The target was a stress-response A/B barrel domain-containing protein from Talaromyces.

Target sequence: MSVTHCLFLKFKPDSEVSREVKAKTYLDLLGLKENCRHPDTGKPYMLSIKGGMDNSVEEGGSKGMTHGFVMEFASVEDRNYYIHEDPHHLRLEDQIRAIMEDGVAVDFTPTIFYDWASKDDNGTKINGSKANGKK

Starting binder sequence: MRRRVLEQIERLLSRWEELTPEERAEVQRLFREFKALGGRDDPEAQERLRRIREGLGEILKKFQ

Folding the sequences together gives this model.
């Protein structure tokens, strides 16, 4: 099942973090599409990344976030590898944490709106013996 | 010179979606070289910075 990873960040102001560090961070984020690769095949696994500075017009709607980034993965496995294992992400996460004041991440699989529909990430039926969160 | 390279990078970032995959790869390559130089200002570093600036400038020509 595909995963959309949404990351919204409040970067520190330019008075605290240089333009060079911010430009580096934007390029490093955009470069994840090319640099994030399966260790077994060497092939890129991030389907897309888009990002930019907040330009919302709804007052207070951004909650103080300054930038948004949206990434697409073909599978939960690819997203999990990205988050937990990929050295390009792990180093970039450290870099971002050093220059941000706040952030929020929301991940979703398209069309999955209900908790009961997501409990079978491994293909186990709701009534099947593999499901560990059956009600 | 570092400031001019940084300004070129910022301009290319603002037009990222208009770049081809080859141009994006070249910007990333030139930026890696820029990062690897750090704050070096020896003659070799200055020549590498000139070549980076020229390479970024070639890509920016498409927006003139």
């Amino acid at each position: 099942m595909s995963v959309t990873h949404c990351l919204f960040l409040k970067f520190k102001p330019d008075s605290e973090v240089s333009r060079e560090v911010k430009a580096k961070t934007y390029l490093d984020l955009l470069g994840l599409k090319e640099n994030c690769r399966h260790p077994d095949t060497g092939k890129p696994y991030m389907l897309s990344i888009k990002g930019g500075m907040d330009n919302s017009v709804e007052e207070g709607g951004s909650k103080g976030m300054t930038h948004g980034f949206v990434m697409e993965f073909a599978s939960v496995e690819d997203r999990n590898y990205y988050i937990h294992e990929d050295p390009h992400h792990l180093r970039l996460e450290d870099q971002i944490r050093a220059i941000m004041e706040d952030g929020v991440a929301v991940d979703f699989t398209p069309t999955i709106f209900y908790d009961w529909a997501s409990k079978d990430d491994n293909g186990t039926k709701i009534n099947g013996s593999k499901a560990n969160g059956k009600k | 010179m570092r400031r001019r390279v940084l300004e070129q990078i910022e301009r290319l970032l603002s037009r990222w979606e208009e770049l081809t995959p080859e141009e994006r790869a070249e910007v990333q390559r030139l930026f890696r070289e820029f990062k690897a130089l750090g704050g070096r200002d020896d003659p070799e570093a200055q020549e590498r910075l000139r070549r980076i600036r020229e390479g970024l400038g070639e890509i920016l020509k498409k927006f003139q």

All structures described here, and every gain or loss in binding, were computed rather than measured.

## Mutant 1: Trp16 to Phe

Trp16, in the binder's first helix, rested against target Leu27 and Leu30. Changing it to Phe compromised predicted affinity relative to the starting design, which served as the baseline. The mutant could not be placed reliably on the target, perhaps because the smaller ring covered the leucines less well.

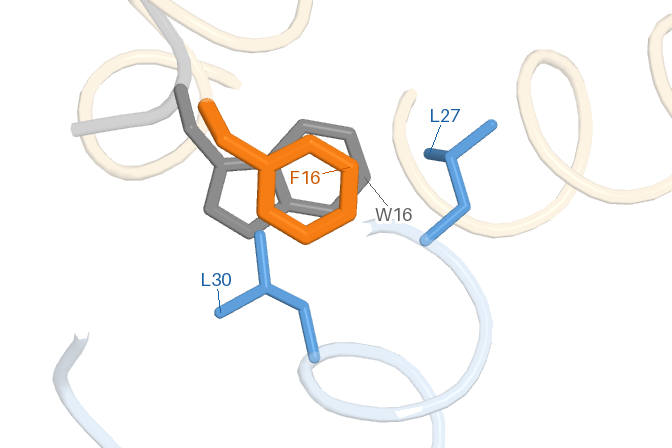
Trp16 to Phe beside target Leu27 and Leu30, with the old side chain gray, the new one orange and target residues blue. Each close-up shows one of several predicted models, with close polar atoms joined by dashes; the description keeps to bonds found in a majority of the models.

## Mutant 2: Phe31 to Trp

Phe31, in the binder's second helix, lay against target Lys24 and Leu27. With Trp in its place, predicted affinity was lower than the baseline's. No dependable binding geometry emerged, and the larger indole may have fitted the space poorly.

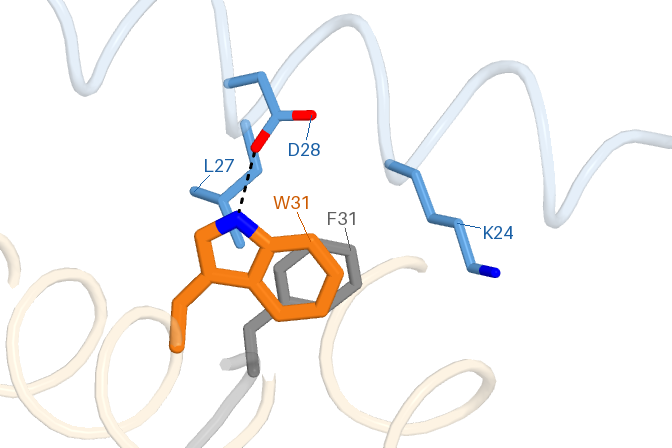
Phe31 to Trp near target Lys24, Leu27 and Asp28.

## Mutant 3: Phe31 to Lys

The same binder ring, in contact with target Lys24 and Leu27, was changed to Lys. Under this edit, the modelled interaction was disfavoured. Placement was again uncertain. Lys probably gave up nonpolar contact while bringing a like charge near Lys24.

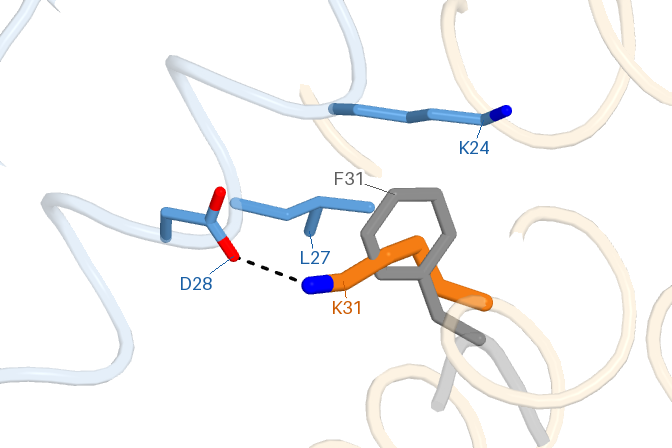
Phe31 to Lys near target Lys24, Leu27 and Asp28.

## Mutant 4: Leu6 to Arg

Leu6, in the binder's first helix, sat against target Arg19 and Glu20. When Arg was introduced, predicted binding declined sharply. The model found no reliable arrangement. Leucine likely suited the hydrocarbon stems of these charged residues, whereas Arg risked repulsion from Arg19.

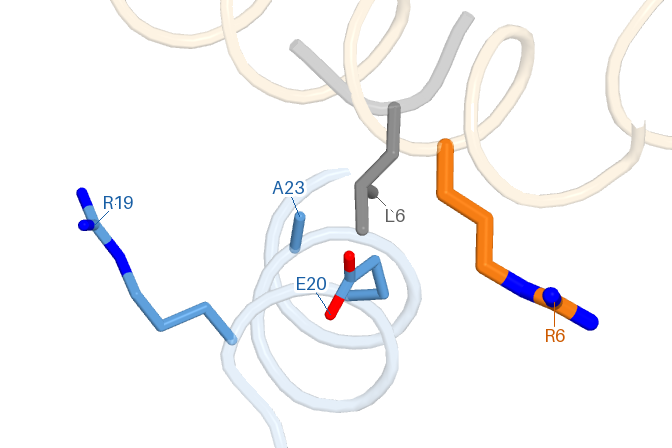
Leu6 to Arg near target Arg19, Glu20 and Ala23.

## Mutant 5: Glu33 to Ala

Glu33, in the binder's second helix, made no persistent contact with the target. With Ala applied there, predicted binding went up substantially, and this mutant became the baseline. Ala33 also stayed clear of the target, and binder Lys35 lost a salt bridge to target Asp28. The contacts did not explain the gain, although alanine's preference for helices may have contributed.

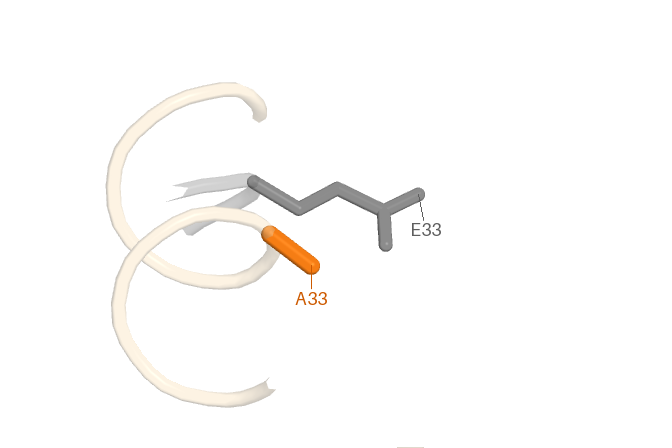
Glu33 to Ala, with no target residue close enough to be drawn.

## Mutant 6: Trp16 to Ile and Gln28 to Trp

Binder Trp16 covered target Leu27 and Leu30, while Gln28, in the second helix, touched Leu27 and hydrogen-bonded to its backbone. Together, the edits were a large predicted loss for binding. The complex was poorly defined. Lost ring coverage or a lost hydrogen bond could have been responsible, and their effects could not be separated.

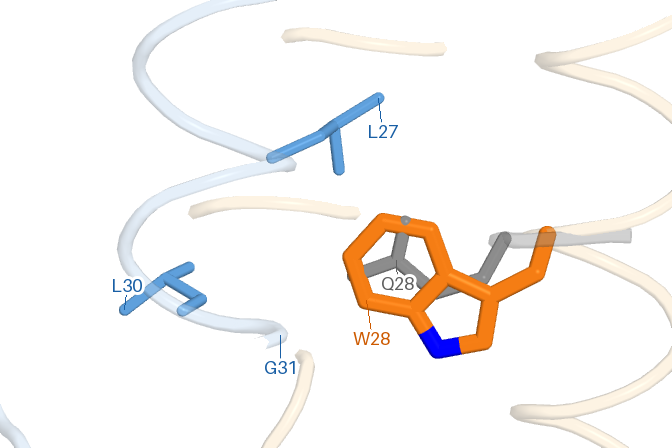
Gln28 to Trp near target Leu27, Leu30 and Gly31.

## Mutant 7: Gln28 to Glu

Binder Gln28, the hydrogen-bond partner of the target's Leu27 backbone, was changed to Glu. The edit severely compromised predicted affinity. Glu28 only grazed target Gly31. Although similar in shape to glutamine, a charged glutamate cannot donate a hydrogen bond to a backbone carbonyl, which probably accounted for much of the loss.

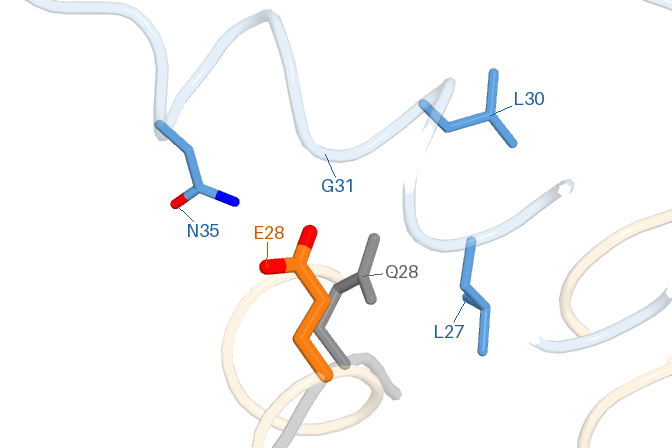
Gln28 to Glu near target Leu27, Leu30, Gly31 and Asn35.

## Mutant 8: Gln28 to Val

Here Val replaced binder Gln28, which both touched and hydrogen-bonded to target Leu27. Relative to the baseline, predicted affinity was lowered. Val28 kept no lasting target contact, apparently lacking both the reach and the polar group of glutamine.

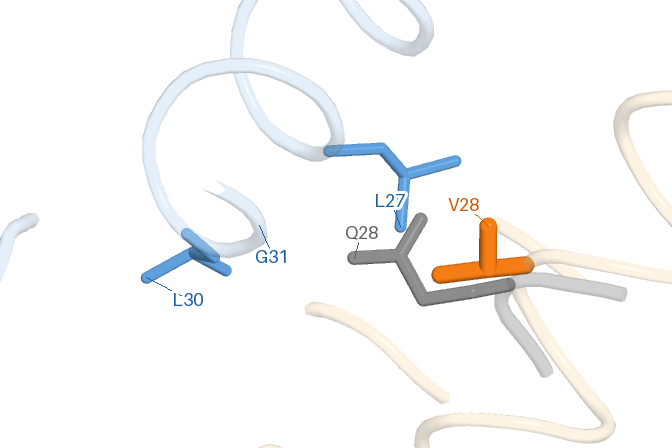
Gln28 to Val near target Leu27, Leu30 and Gly31.

## Mutant 9: Phe34 to Tyr

Phe34, in the binder's second helix, leaned on target Glu20. Under the Tyr edit, the computed interaction was disfavoured. Tyr34 kept that contact and added a hydrogen bond to Glu20, and binder Ile9 gained contact with target Leu27. However, binder Arg2 lost its salt bridge to Glu20, suggesting that the hydroxyl displaced a more valuable partner.

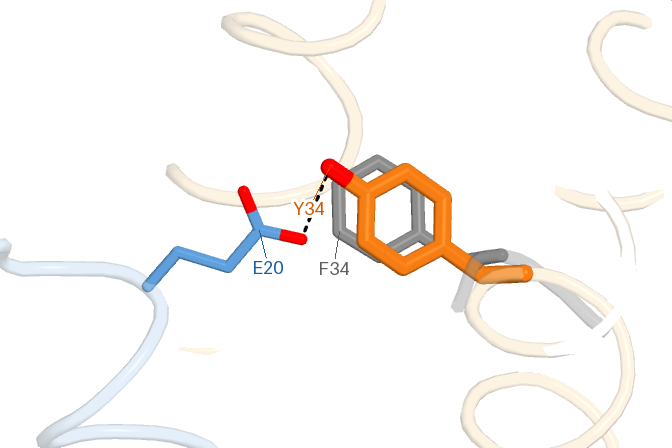
Phe34 to Tyr beside target Glu20.

## Mutant 10: Leu6 to Phe

Binder Leu6, which adjoined target Arg19 and Glu20, was changed to Phe. When this edit entered the baseline, predicted binding declined steeply. No trustworthy placement was obtained. With both Arg and Phe faring poorly, the site seemed to require leucine's size and shape as well as its nonpolar character.

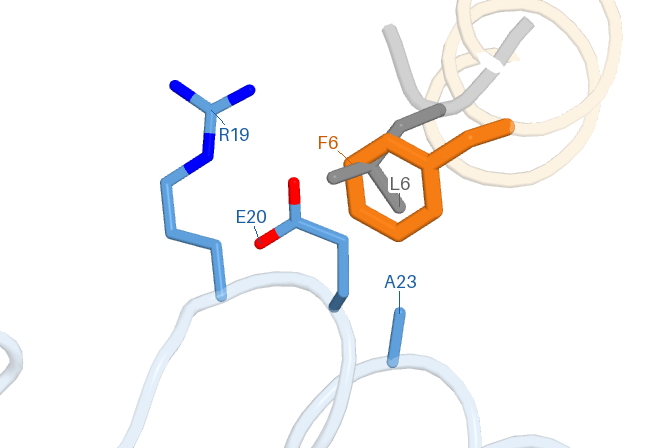
Leu6 to Phe near target Arg19, Glu20 and Ala23.

## Mutant 11: Leu13 to Ile

Leu13, in the binder's first helix, nestled against target Ala23, Tyr26 and Leu27. With Ile substituted, predicted binding went up, and the edit joined Ala33 in the baseline. Ile13 touched the same residues, so the contacts alone did not explain the gain. Its different branching may have fitted this hydrophobic patch more closely.

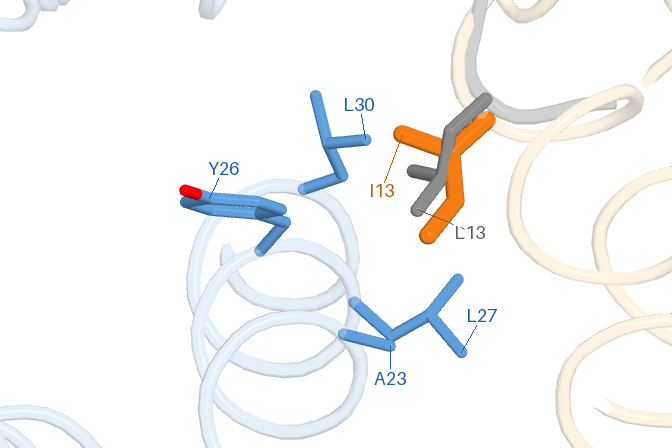
Leu13 to Ile near target Ala23, Tyr26, Leu27 and Leu30.

## Mutant 12: Glu10 to Lys

Glu10, in the binder's first helix, formed a salt bridge with target Arg19. Changing it to Lys was a major loss for predicted binding. The binder's position became uncertain, most likely because the charge reversal turned attraction to Arg19 into repulsion.

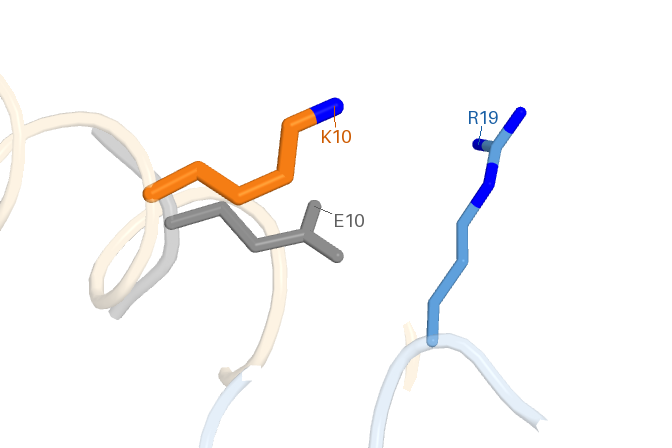
Glu10 to Lys beside target Arg19.

## Mutant 13: Leu6 to Arg and Gln28 to Glu

Binder Leu6 contacted target Arg19 and Glu20, and Gln28 was hydrogen-bonded to the target's Leu27 backbone. The paired edits greatly compromised predicted affinity. No reliable complex was modelled. Each edit had caused a large predicted loss alone, and neither appeared to compensate for the other.

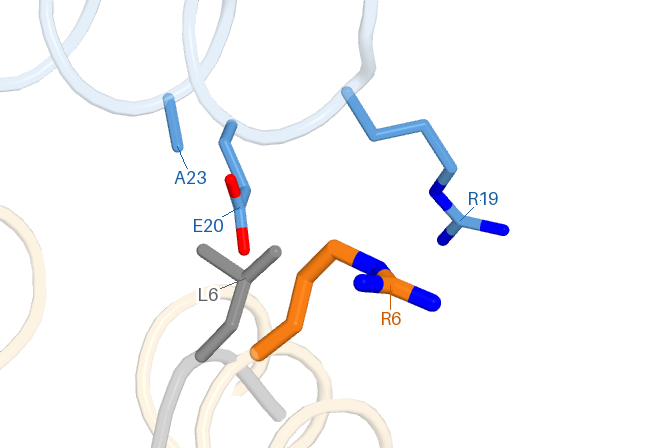
Leu6 to Arg near target Arg19, Glu20 and Ala23.

## Mutant 14: Ile13 to Leu and Glu17 to Asp

In the binder's first helix, Ile13 met target Ala23, Tyr26 and Leu27, while Glu17 brushed target Lys50. With both edits, predicted affinity fell below the baseline's. Leu13 kept the same partners, but the shorter Asp17 had no consistent contact. Undoing the earlier gain at position 13 could have accounted for the decline, leaving the effect of Asp17 unresolved.

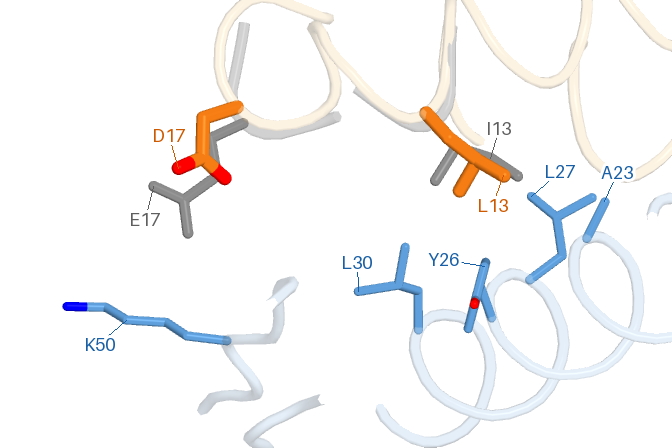
Ile13 to Leu and Glu17 to Asp near target Ala23, Tyr26, Leu27, Leu30 and Lys50.

## Mutant 15: Leu6 to Arg and Glu17 to Tyr

Binder Leu6 lay on target Arg19 and Glu20, and Glu17 made marginal contact with target Lys50. Under the combined edits, the modelled interaction was strongly disfavoured. The binding geometry was unreliable. Arg6 had behaved similarly alone, so little could be inferred about Tyr17.

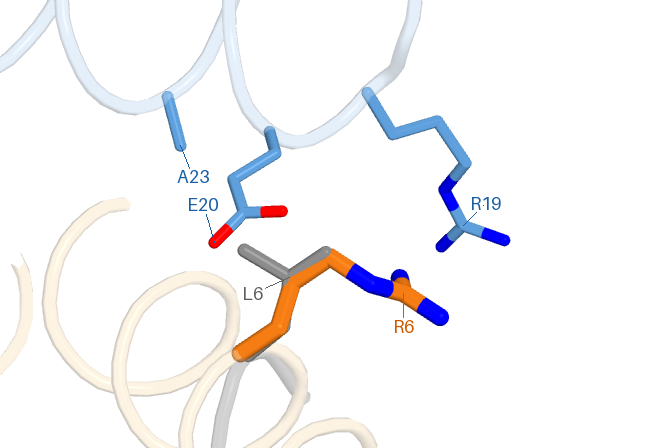
Leu6 to Arg near target Arg19, Glu20 and Ala23.

## Mutant 16: Leu6 to Phe and Gln28 to Leu

Binder Leu6 touched target Arg19 and Glu20, while Gln28 engaged the backbone of target Leu27. When Phe and Leu were introduced, predicted binding declined.

Phe6 retained only Glu20, and Leu28 contacted target Leu27, Gly31 and Glu34 without the hydrogen bond. Binder Ile9 and Val27 gained contact with target Leu27, as did binder Ile13 with target Leu30. Meanwhile, binder Arg2, Phe34 and Lys35 lost interactions with Glu20. The binder seemed to shift toward the leucines, gaining nonpolar contact that did not repay the losses.

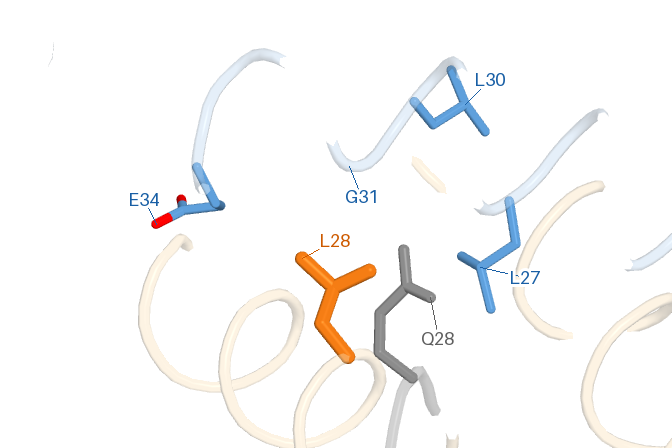
Gln28 to Leu near target Leu27, Leu30, Gly31 and Glu34.

## Mutant 17: Phe34 to Asp

Binder Phe34, whose ring rested on target Glu20, was changed to Asp. With this edit applied, predicted binding went down. Asp34 made no stable target contact, the salt bridge from binder Arg2 to Glu20 disappeared, and binder Lys35 no longer lay against Glu20. Removing the ring and adding a like charge probably loosened this end of the interface.

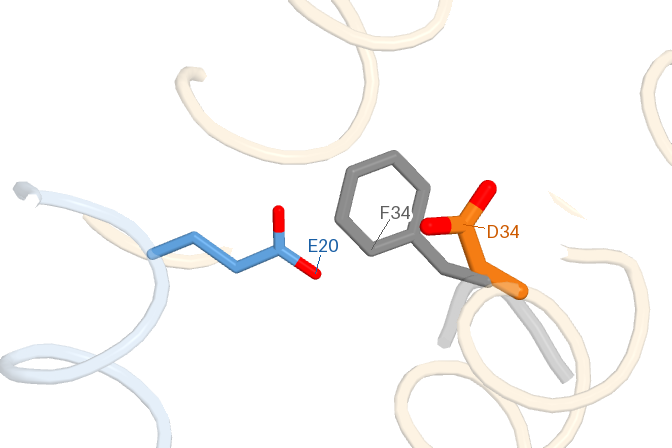
Phe34 to Asp near target Glu20.

## Mutant 18: Ile13 to His

Binder Ile13 occupied the patch formed by target Ala23, Tyr26 and Leu27. On the computed evidence, changing it to His was a large loss for binding. The mutant could not be positioned with confidence. A polar, planar ring was presumably a poor match for a surface that had accommodated both Leu and Ile.

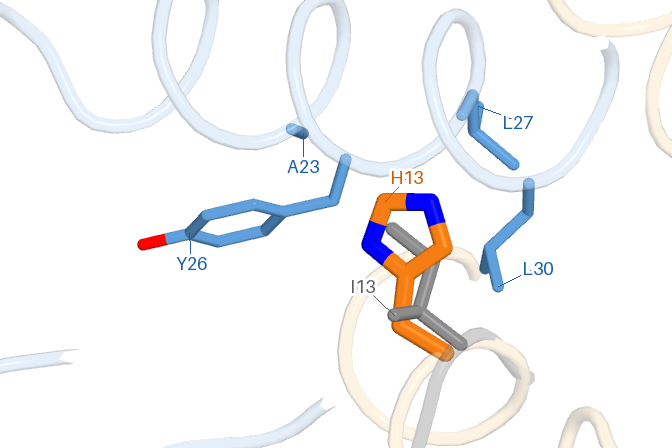
Ile13 to His, laid onto the earlier design's pose, near target Ala23, Tyr26, Leu27 and Leu30.

## Mutant 19: Arg15 to His and Lys35 to Ala

Arg15, in the binder's first helix, had no regular target contact. In the baseline, Lys35 of the second helix lay against target Glu20 and formed a salt bridge with it. The two edits boosted predicted affinity and were carried forward.

His15 remained off the interface, and Ala35 only skimmed Glu20, so the contacts did not explain the gain. Removing positive charge near target Lys24 may have helped, but neither edit was tested alone.

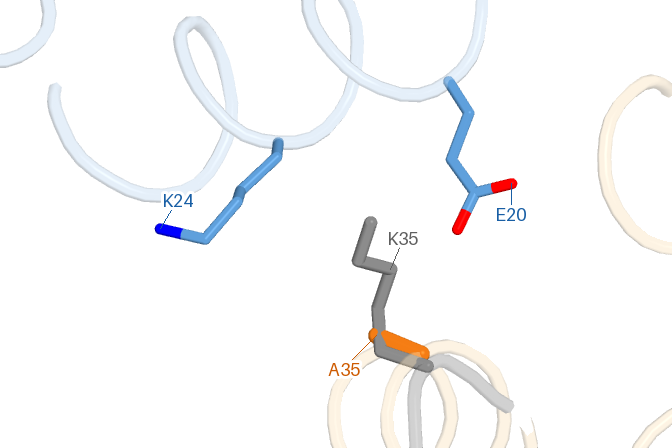
Lys35 to Ala near target Glu20 and Lys24.

## The final design

The best design carried Leu13 to Ile, Arg15 to His, Glu33 to Ala and Lys35 to Ala. Its predicted binding was far better than that of the starting design, and its interface was modelled with confidence.

Final binder sequence: MRRRVLEQIERLISHWEELTPEERAEVQRLFRAFAALGGRDDPEAQERLRRIREGLGEILKKFQ

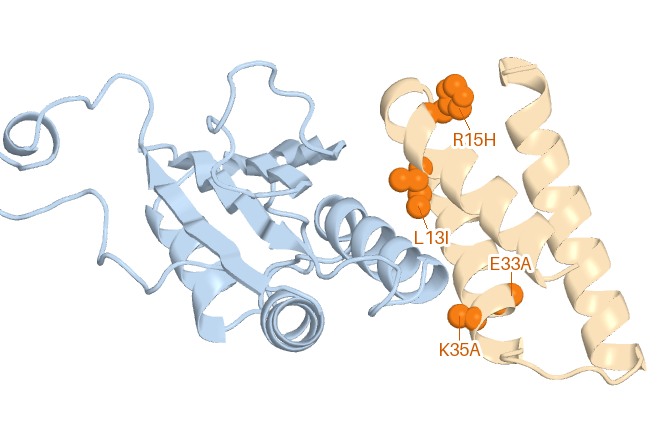
The final complex, with the target pale blue, the binder pale orange and the side chains that differ from the start as orange spheres.

## What the predictions favoured

The predictions favoured a binder whose first two helices covered the target's helical surface from Arg19 to Leu30. The hydrophobic patch around target Leu27 called for a branched aliphatic residue at binder position 13, preferably Ile, with Trp at 16 and Phe at 31. Gln at 28 added a hydrogen bond to the Leu27 backbone that no tested replacement made up for.

At the charged end, the models favoured binder Glu10 opposite target Arg19 and binder Arg2 opposite target Glu20, although position 2 was never varied. Leu6 and Phe34 supplied the nonpolar contact beside these pairs. Ala was preferred at 33, away from the interface, while His15 and Ala35 were supported only as a pair.

The changes to avoid were positive charge at binder positions 6, 10 and 31, negative charge at 28 and 34, a polar ring at 13, larger side chains at 6 and 31, and a smaller ring at 16. New contacts did not improve predicted binding where they came at the expense of the Arg2 salt bridge to target Glu20.